Designing a minibinder against Csn2

The target is Csn2, a type II-A CRISPR-associated protein from Lachnospiraceae. The site poses a problem of mixed chemistry: its strands and loops place hydrophobic side chains and prolines among charged residues and exposed backbone. A binder has to cover the nonpolar patches without leaving nearby polar groups short of partners. All structures and binding outcomes described here come from computation, and none from measurement.

Target sequence: MKIIHPIFQEPIVLEDDKVCVIQIENKKCYRELLCEILYQSKRLREGNLLITEEGKEFDLGKDIHVITDVLPVDSNQRKILGKLYQRMESTALESDFYLETQQILSQLQRFMTILTDDEMIALDFKDEISLQDLFKIADLKIECENIKLLEKLLDYLEVVQEFLKPKCIIIMGLKQFFEKDELEEIYKFVIYQGIRLVLIENAIDKESYDFEKKLIVDMDLCEI

Starting binder, 64 residues: MTREELNELYARALDHYEEAIRRGTIDLEDARMFLEAALRRAGPQLRASLRRRAERLLREVLSQ

A model of the two together, with the target as the first chain:
Amino acid sequence: MKIIHPIFQEPIVLEDDKVCVIQIENKKCYRELLCEILYQSKRLREGNLLITEEGKEFDLGKDIHVITDVLPVDSNQRKILGKLYQRMESTALESDFYLETQQILSQLQRFMTILTDDEMIALDFKDEISLQDLFKIADLKIECENIKLLEKLLDYLEVVQEFLKPKCIIIMGLKQFFEKDELEEIYKFVIYQGIRLVLIENAIDKESYDFEKKLIVDMDLCEI
Amino acid sequence: MTREELNELYARALDHYEEAIRRGTIDLEDARMFLEAALRRAGPQLRASLRRRAERLLREVLSQ
């Protein structure tokens, strides 16, 4: 897997056993690259970023997960809940659960019919109550009890990998929140989970980290 | 990004890619991917000289 953009002198190789860190010292260039990545990932604009493997380009909107801010990460975002409900519906319709699922849905429909038939005024309700409706009523969601940012982030990354299965995750401005030992813990976690992680950072950081491959784009690369 | 800034980025990128192609230090598939994307995505905003240069390099890469 490689990252290609005109700001880089050569293609960036993403290694399986390292986190790729792109450190951009020029703030205007940093801001403009981040906006370009975000808009490309939302399919709002064509951009100059390529993420490729074996001569084929990934779709940044489908294949890449972009985290612009780590503080508000939420495992119960609409996209993830949609995948959870789709999976739970598929499970409920498999052989082990199919009969119980049909019995529950039929009992709900029967209850509504009996309850409403006693009224002198004609009442109406849905012809068919769906599993999607039941999941919403039950507030089916991913349990989130961690209050520490590090644990919240690791839980979120695990959920993203499980339900969205992105080819790579891009995080913007991660290093500002964590000490060296905490960053190395995040790196070990993502490598163990088989998550390709790319960091895009503005902070000047000369520290050496285990499991990190750093590329530095200095002030002069954006002004020429 | 302004059109001028975009042209400066691609001019610098084309310098590096052309040198890497001539030295044989780049994967030609990566060079092809970059050049095709440059022409398809940025081409309308590039100066004619940069577009012609990218087209020439792409022909060289495809002929190998």

The binder meets this surface mainly through helices 1 and 2 and the loop between them. Each candidate is built on the current lead, the best design so far, and compared with it. The starting binder is the first lead.

1. The swap p.Asp30Glu comes out far behind in the prediction. Binder Asp30, in helix 2, lies against target Lys2 and Pro11 and forms a salt bridge with the lysine. Glutamate keeps the charge and adds a methylene, which may carry the carboxylate too far for this space. The candidate yields no reliable binding arrangement, however, so its contacts cannot test that idea. Asp30 stays.

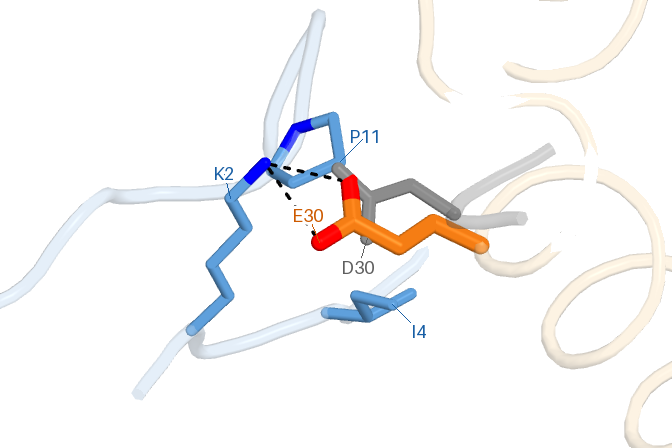
The p.Asp30Glu swap near target Lys2, Ile4 and Pro11, with the old side chain gray, the new one orange and target residues blue. In every panel, a dashed line is a polar contact in that particular model; the text goes by what most predictions agree on, which may be fewer bonds.

2. With p.Arg41Ile, predicted binding is weaker. From helix 2, binder Arg41 hydrogen-bonds to the backbone of target Gly47 and Leu49 and pairs with Glu57. Isoleucine only rests against Gly47. A short hydrocarbon can replace neither the hydrogen bonds nor the charge, which probably explains the setback, and the swap is dropped.

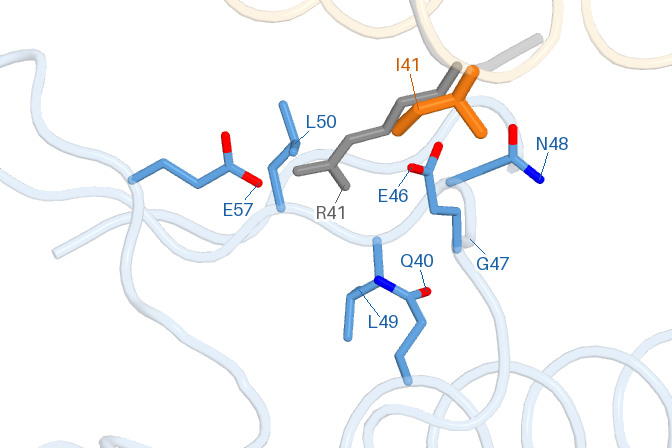
Position 41 in p.Arg41Ile, shown with target residues including Gly47, Leu49 and Glu57.

3. The swap p.Tyr10Lys is predicted to diminish binding greatly. Binder Tyr10, in helix 1, contacts target Pro6 and Asn48 and hydrogen-bonds to the latter. Lysine still bonds to Asn48 and adds a bond to the Gly47 backbone, but leaves Pro6, and the whole binder shifts. Binder Leu6 now meets target Glu46, while binder Leu9 moves from Ile7 to Gly47 and Asn48, and binder Glu5 loses its salt bridge with target Lys28. The tyrosine ring likely helps seat the helix in a way that hydrogen bonds alone cannot. The lead keeps Tyr10.

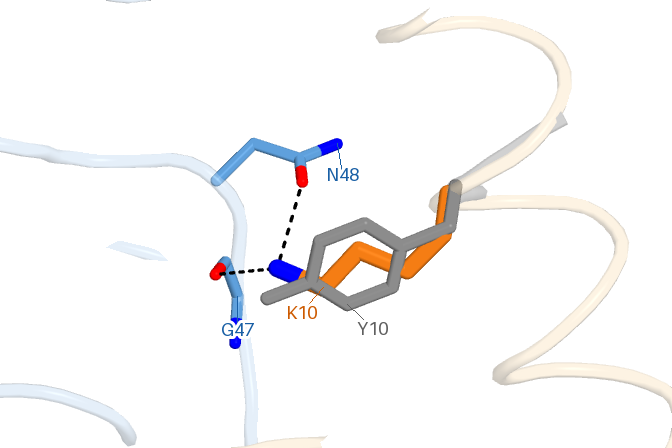
The p.Tyr10Lys swap beside target Gly47 and Asn48, with the old binder superimposed on the new pose.

4. Predicted binding is essentially unchanged by p.Leu9Ile. Binder Leu9, in helix 1, touches target Ile7, whereas its isomer touches Pro6 and Ile224. One set of nonpolar contacts seems to substitute for another, suggesting some freedom of shape here. The swap is not carried forward.

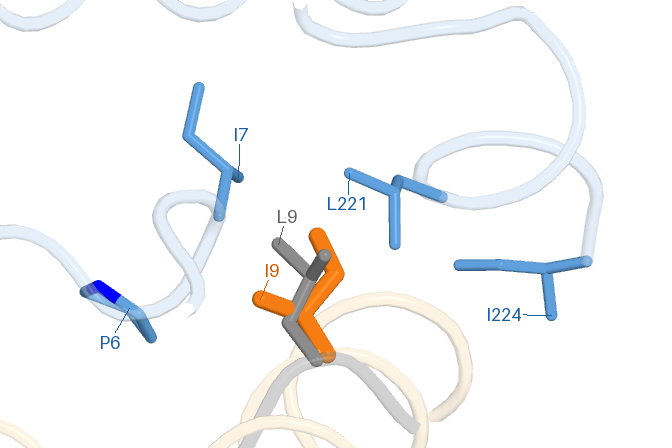
A close-up of p.Leu9Ile among target Pro6, Ile7, Leu221 and Ile224.

5. The swap p.Phe34Ala is computed to be strongly unfavorable. Binder Phe34 extends from helix 2 onto target Ile4 and Pro6, and alanine reaches only Ile4. Other contacts vanish too: binder Tyr17 with target Pro11, binder Ala37 with Leu50, and the hydrogen bond from binder Glu29 to Gly55. The ring appears to fill a hydrophobic space on which the surrounding fit depends, and it is retained.

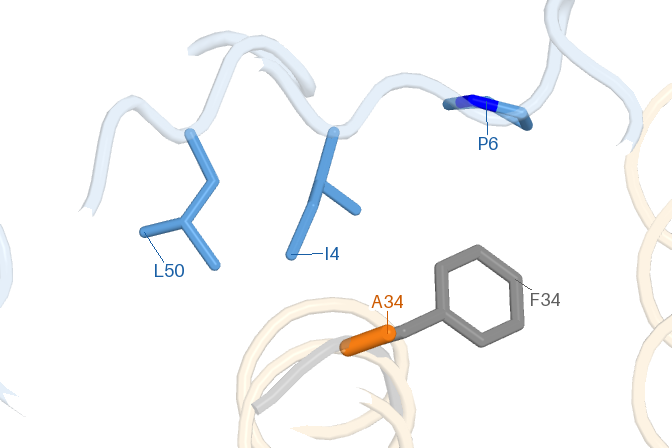
Target Ile4, Pro6 and Leu50 around the p.Phe34Ala swap.

6. The candidate with p.Arg41Tyr comes out behind in the prediction. Tyrosine lies against target Glu46 but reproduces neither the arginine's backbone hydrogen bonds nor its salt bridge with Glu57. Elsewhere, the backbone of binder Met1 gains a hydrogen bond to target Glu32, and binder Glu5 is no longer close to that like charge, yet these changes do not compensate. As with isoleucine, nonpolar contact seems a poor exchange for the polar network, so Arg41 remains.

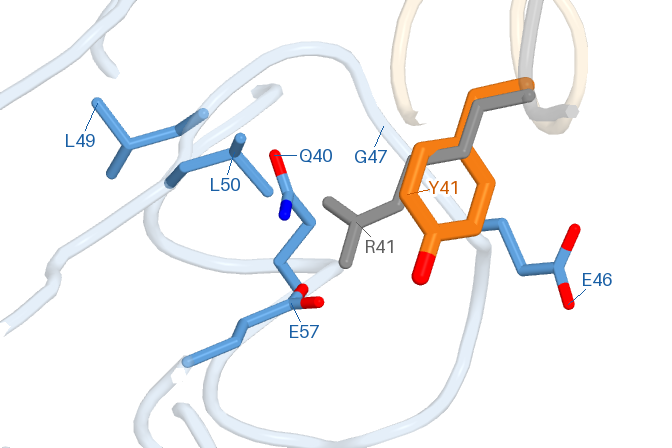
The p.Arg41Tyr swap, with nearby target residues including Glu46, Gly47, Leu49 and Glu57.

7. The swap p.His16Asn is predicted to improve binding. Both the old and new side chains, in binder helix 1, rest against target Gln9. A smaller amide may sit more comfortably beside glutamine than an imidazole ring does, but no new contact accounts for the gain. This candidate becomes the current lead.

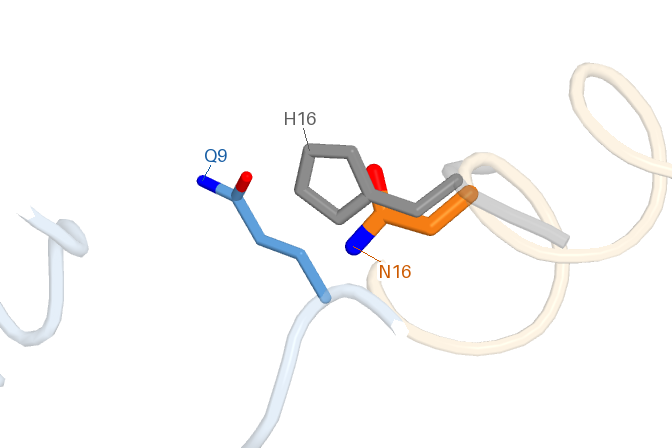
The p.His16Asn swap next to target Gln9.

8. Adding p.Arg23Ala makes no appreciable difference to predicted binding. Position 23, in binder helix 1, has no persistent contact with the target as either arginine or alanine. That fits the indifference to losing a long, charged side chain. The lead stays as it is.

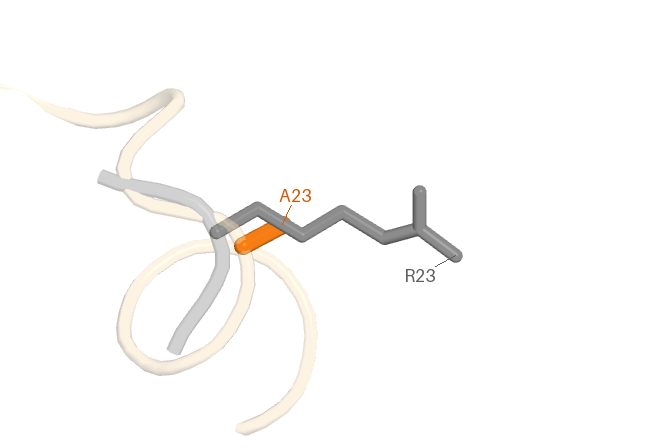
A view of p.Arg23Ala, with no target residue near enough to appear.

9. On the Asn16 lead, p.Asp30Glu is predicted to impair binding severely. This time there are contacts to examine. Glutamate still touches target Lys2 and forms the salt bridge, but the Pro11 contact is gone, as is the salt bridge between binder Asp27 and Lys2. Keeping the charge is evidently not enough, and the shorter aspartate probably fits better between the lysine and proline. Aspartate is kept.

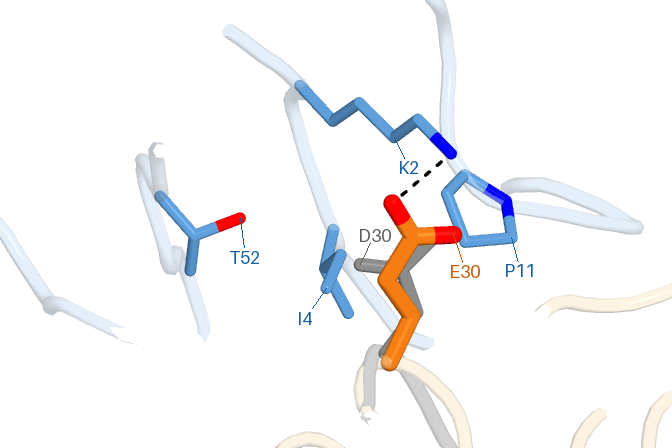
The p.Asp30Glu swap amid target Lys2, Ile4, Pro11 and Thr52.

10. The candidate carrying p.Glu29Gln is about level with the lead in the prediction. At this helix 2 position, glutamine touches target Gly55 and hydrogen-bonds to its backbone, just as glutamate does. The interaction seems to need a polar group of suitable reach, with charge optional. The lead retains Glu29.

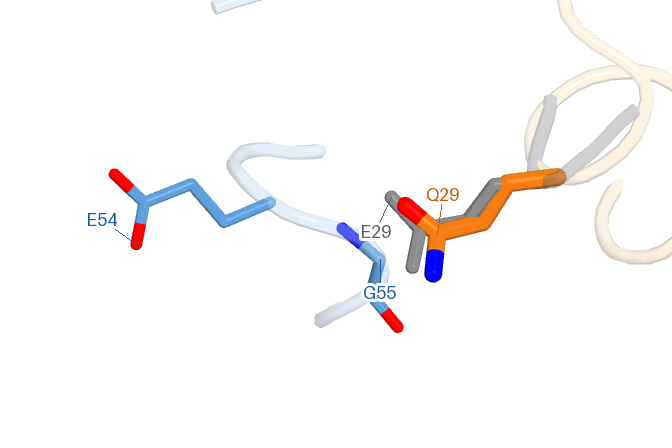
Target Glu54 and Gly55 beside the p.Glu29Gln swap.

11. Predicted binding is much weaker with p.Phe34Tyr. Tyrosine keeps the contact with target Ile4 but loses Pro6, as alanine does. Its hydroxyl may crowd the site or be costly to bury, displacing the ring. Together, these variants suggest that position 34 needs a closely fitting nonpolar side chain, and phenylalanine stays.

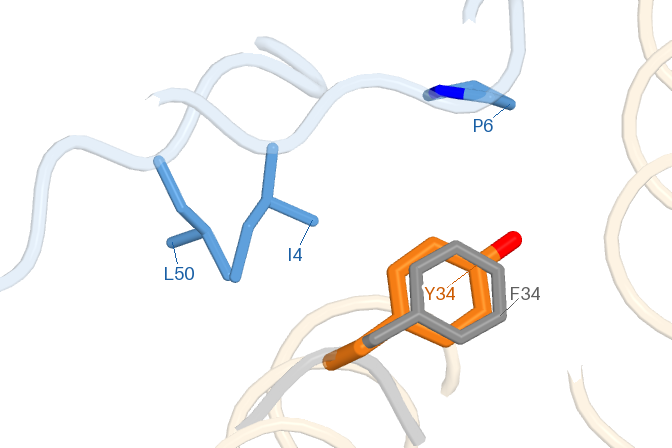
A close-up of p.Phe34Tyr with target Ile4, Pro6 and Leu50.

12. The swap p.Asp30Asn is computed to be highly unfavorable. Asparagine is about the size of aspartate and still lies against target Lys2 and Pro11, but being neutral, it cannot form the salt bridge. Binder Met33 also loses touch with target Lys56. Glutamate preserves the charge and asparagine the size, so the inference is that position 30 needs both. Asp30 remains in the lead.

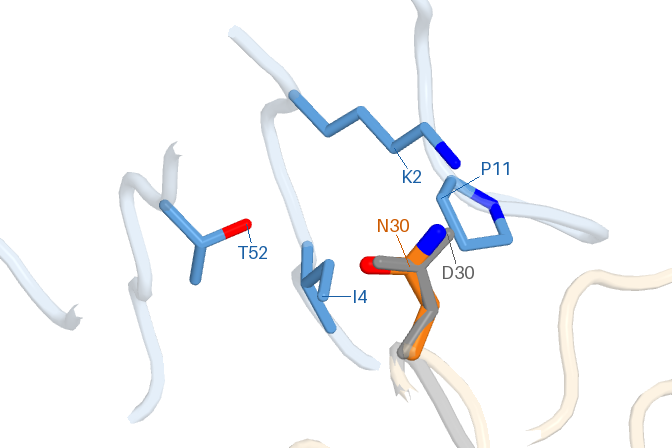
The p.Asp30Asn swap, shown with target Lys2, Ile4, Pro11 and Thr52.

13. The swap p.Ala20Gly is predicted to boost binding. Neither residue makes lasting contact with the target from this spot in binder helix 1. However, Ile26 in the following loop gains a contact with target Glu10, while binder Asp27 gives up its salt bridge with Lys2. Glycine usually destabilizes a helix, but removing the methyl group here may let the loop settle differently. That explanation is indirect and uncertain. The candidate, which also carries Asn16, becomes the current lead.

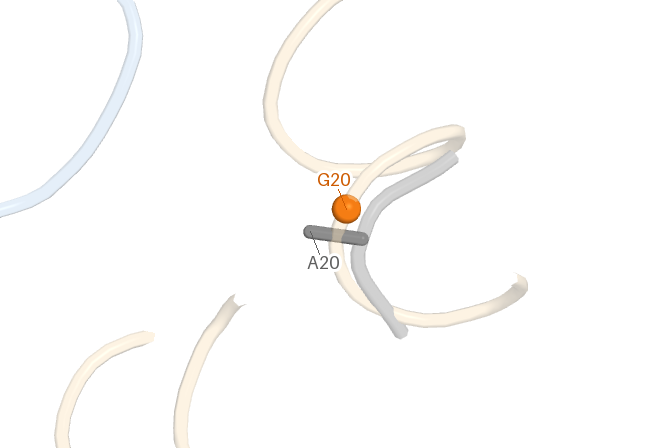
The site of p.Ala20Gly, with no target residue close enough to show.

14. With p.Arg47Tyr, predicted binding stays about the same. This binder loop position does not steadily engage the target with either side chain. Elsewhere, binder Arg40 gains a salt bridge with target Glu57, and binder Arg12 loses its hydrogen bond to the Asp220 backbone. These changes may offset each other or simply matter little. The swap is not adopted.

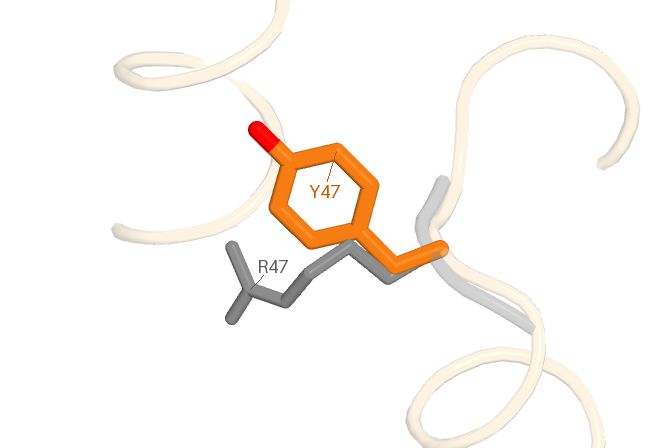
A view of p.Arg47Tyr, without any target residue in drawing range.

15. On the lead containing Gly20, p.Arg23Ala is computed to be neutral. Arginine and alanine again make no sustained contact with the target, so the nearby glycine does not appear to give position 23 a role at the interface. Arg23 is left in place.

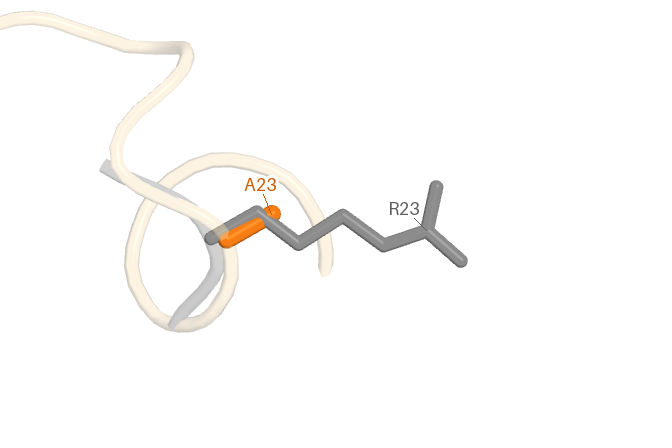
The p.Arg23Ala swap, with the target too distant to be drawn.

16. The swap p.Leu35Phe leaves predicted binding roughly where it is. Although it neighbors Phe34 in binder helix 2, position 35 has no stable target contact before or after. Salt bridges reappear between binder Asp27 and target Lys2 and between binder Arg40 and target Glu57, without a clear benefit, suggesting that both are peripheral. The lead is unchanged.

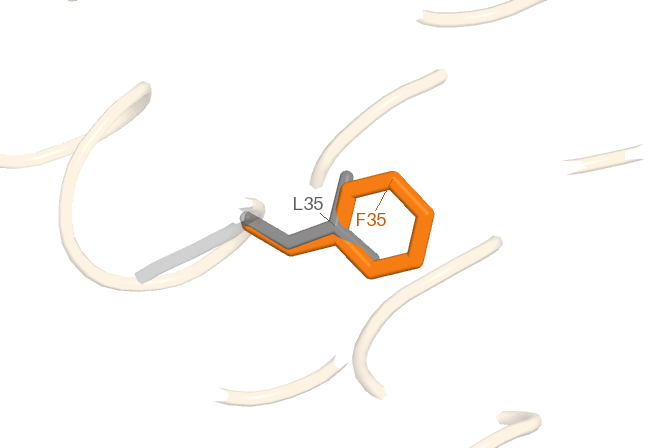
A close-up of p.Leu35Phe, with no target residue nearby to display.

The best design overall is p.His16Asn/p.Ala20Gly. It comes out far ahead of the starting binder in the prediction, and its interface is modelled with confidence.

Final sequence: MTREELNELYARALDNYEEGIRRGTIDLEDARMFLEAALRRAGPQLRASLRRRAERLLREVLSQ

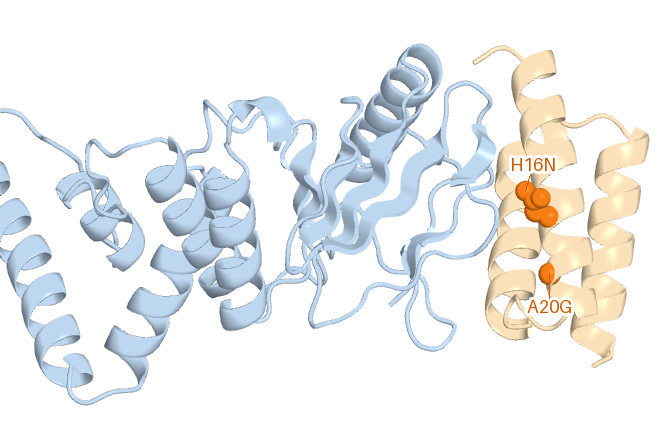
The complete final complex, with the target pale blue, the binder pale orange and the swapped positions, Asn16 and Gly20, as orange spheres.

The predictions favor a binder that covers the target's early strand and loop closely and secures the surrounding polar groups. At binder position 34 they favor phenylalanine over target Ile4 and Pro6, and at position 10 a tyrosine that meets Pro6 while bonding to Asn48. Position 30 appears to need a short acid beside target Lys2 and Pro11. Position 41 does best with arginine, which reaches both the Gly47 and Leu49 backbone and Glu57. Binder Arg12, Tyr17 and Met33 also contact the target, but their requirements are untested.

The predictions also prefer asparagine to histidine at binder position 16 and glycine to alanine at 20, for less certain reasons. They tolerate isoleucine at 9, glutamine at 29 and the swaps tried away from the interface at 23, 35 and 47. They argue against lengthening or neutralizing Asp30, shrinking Phe34 or giving it a hydroxyl, replacing Tyr10 with lysine, and trading the polar bonds of Arg41 for nonpolar contact.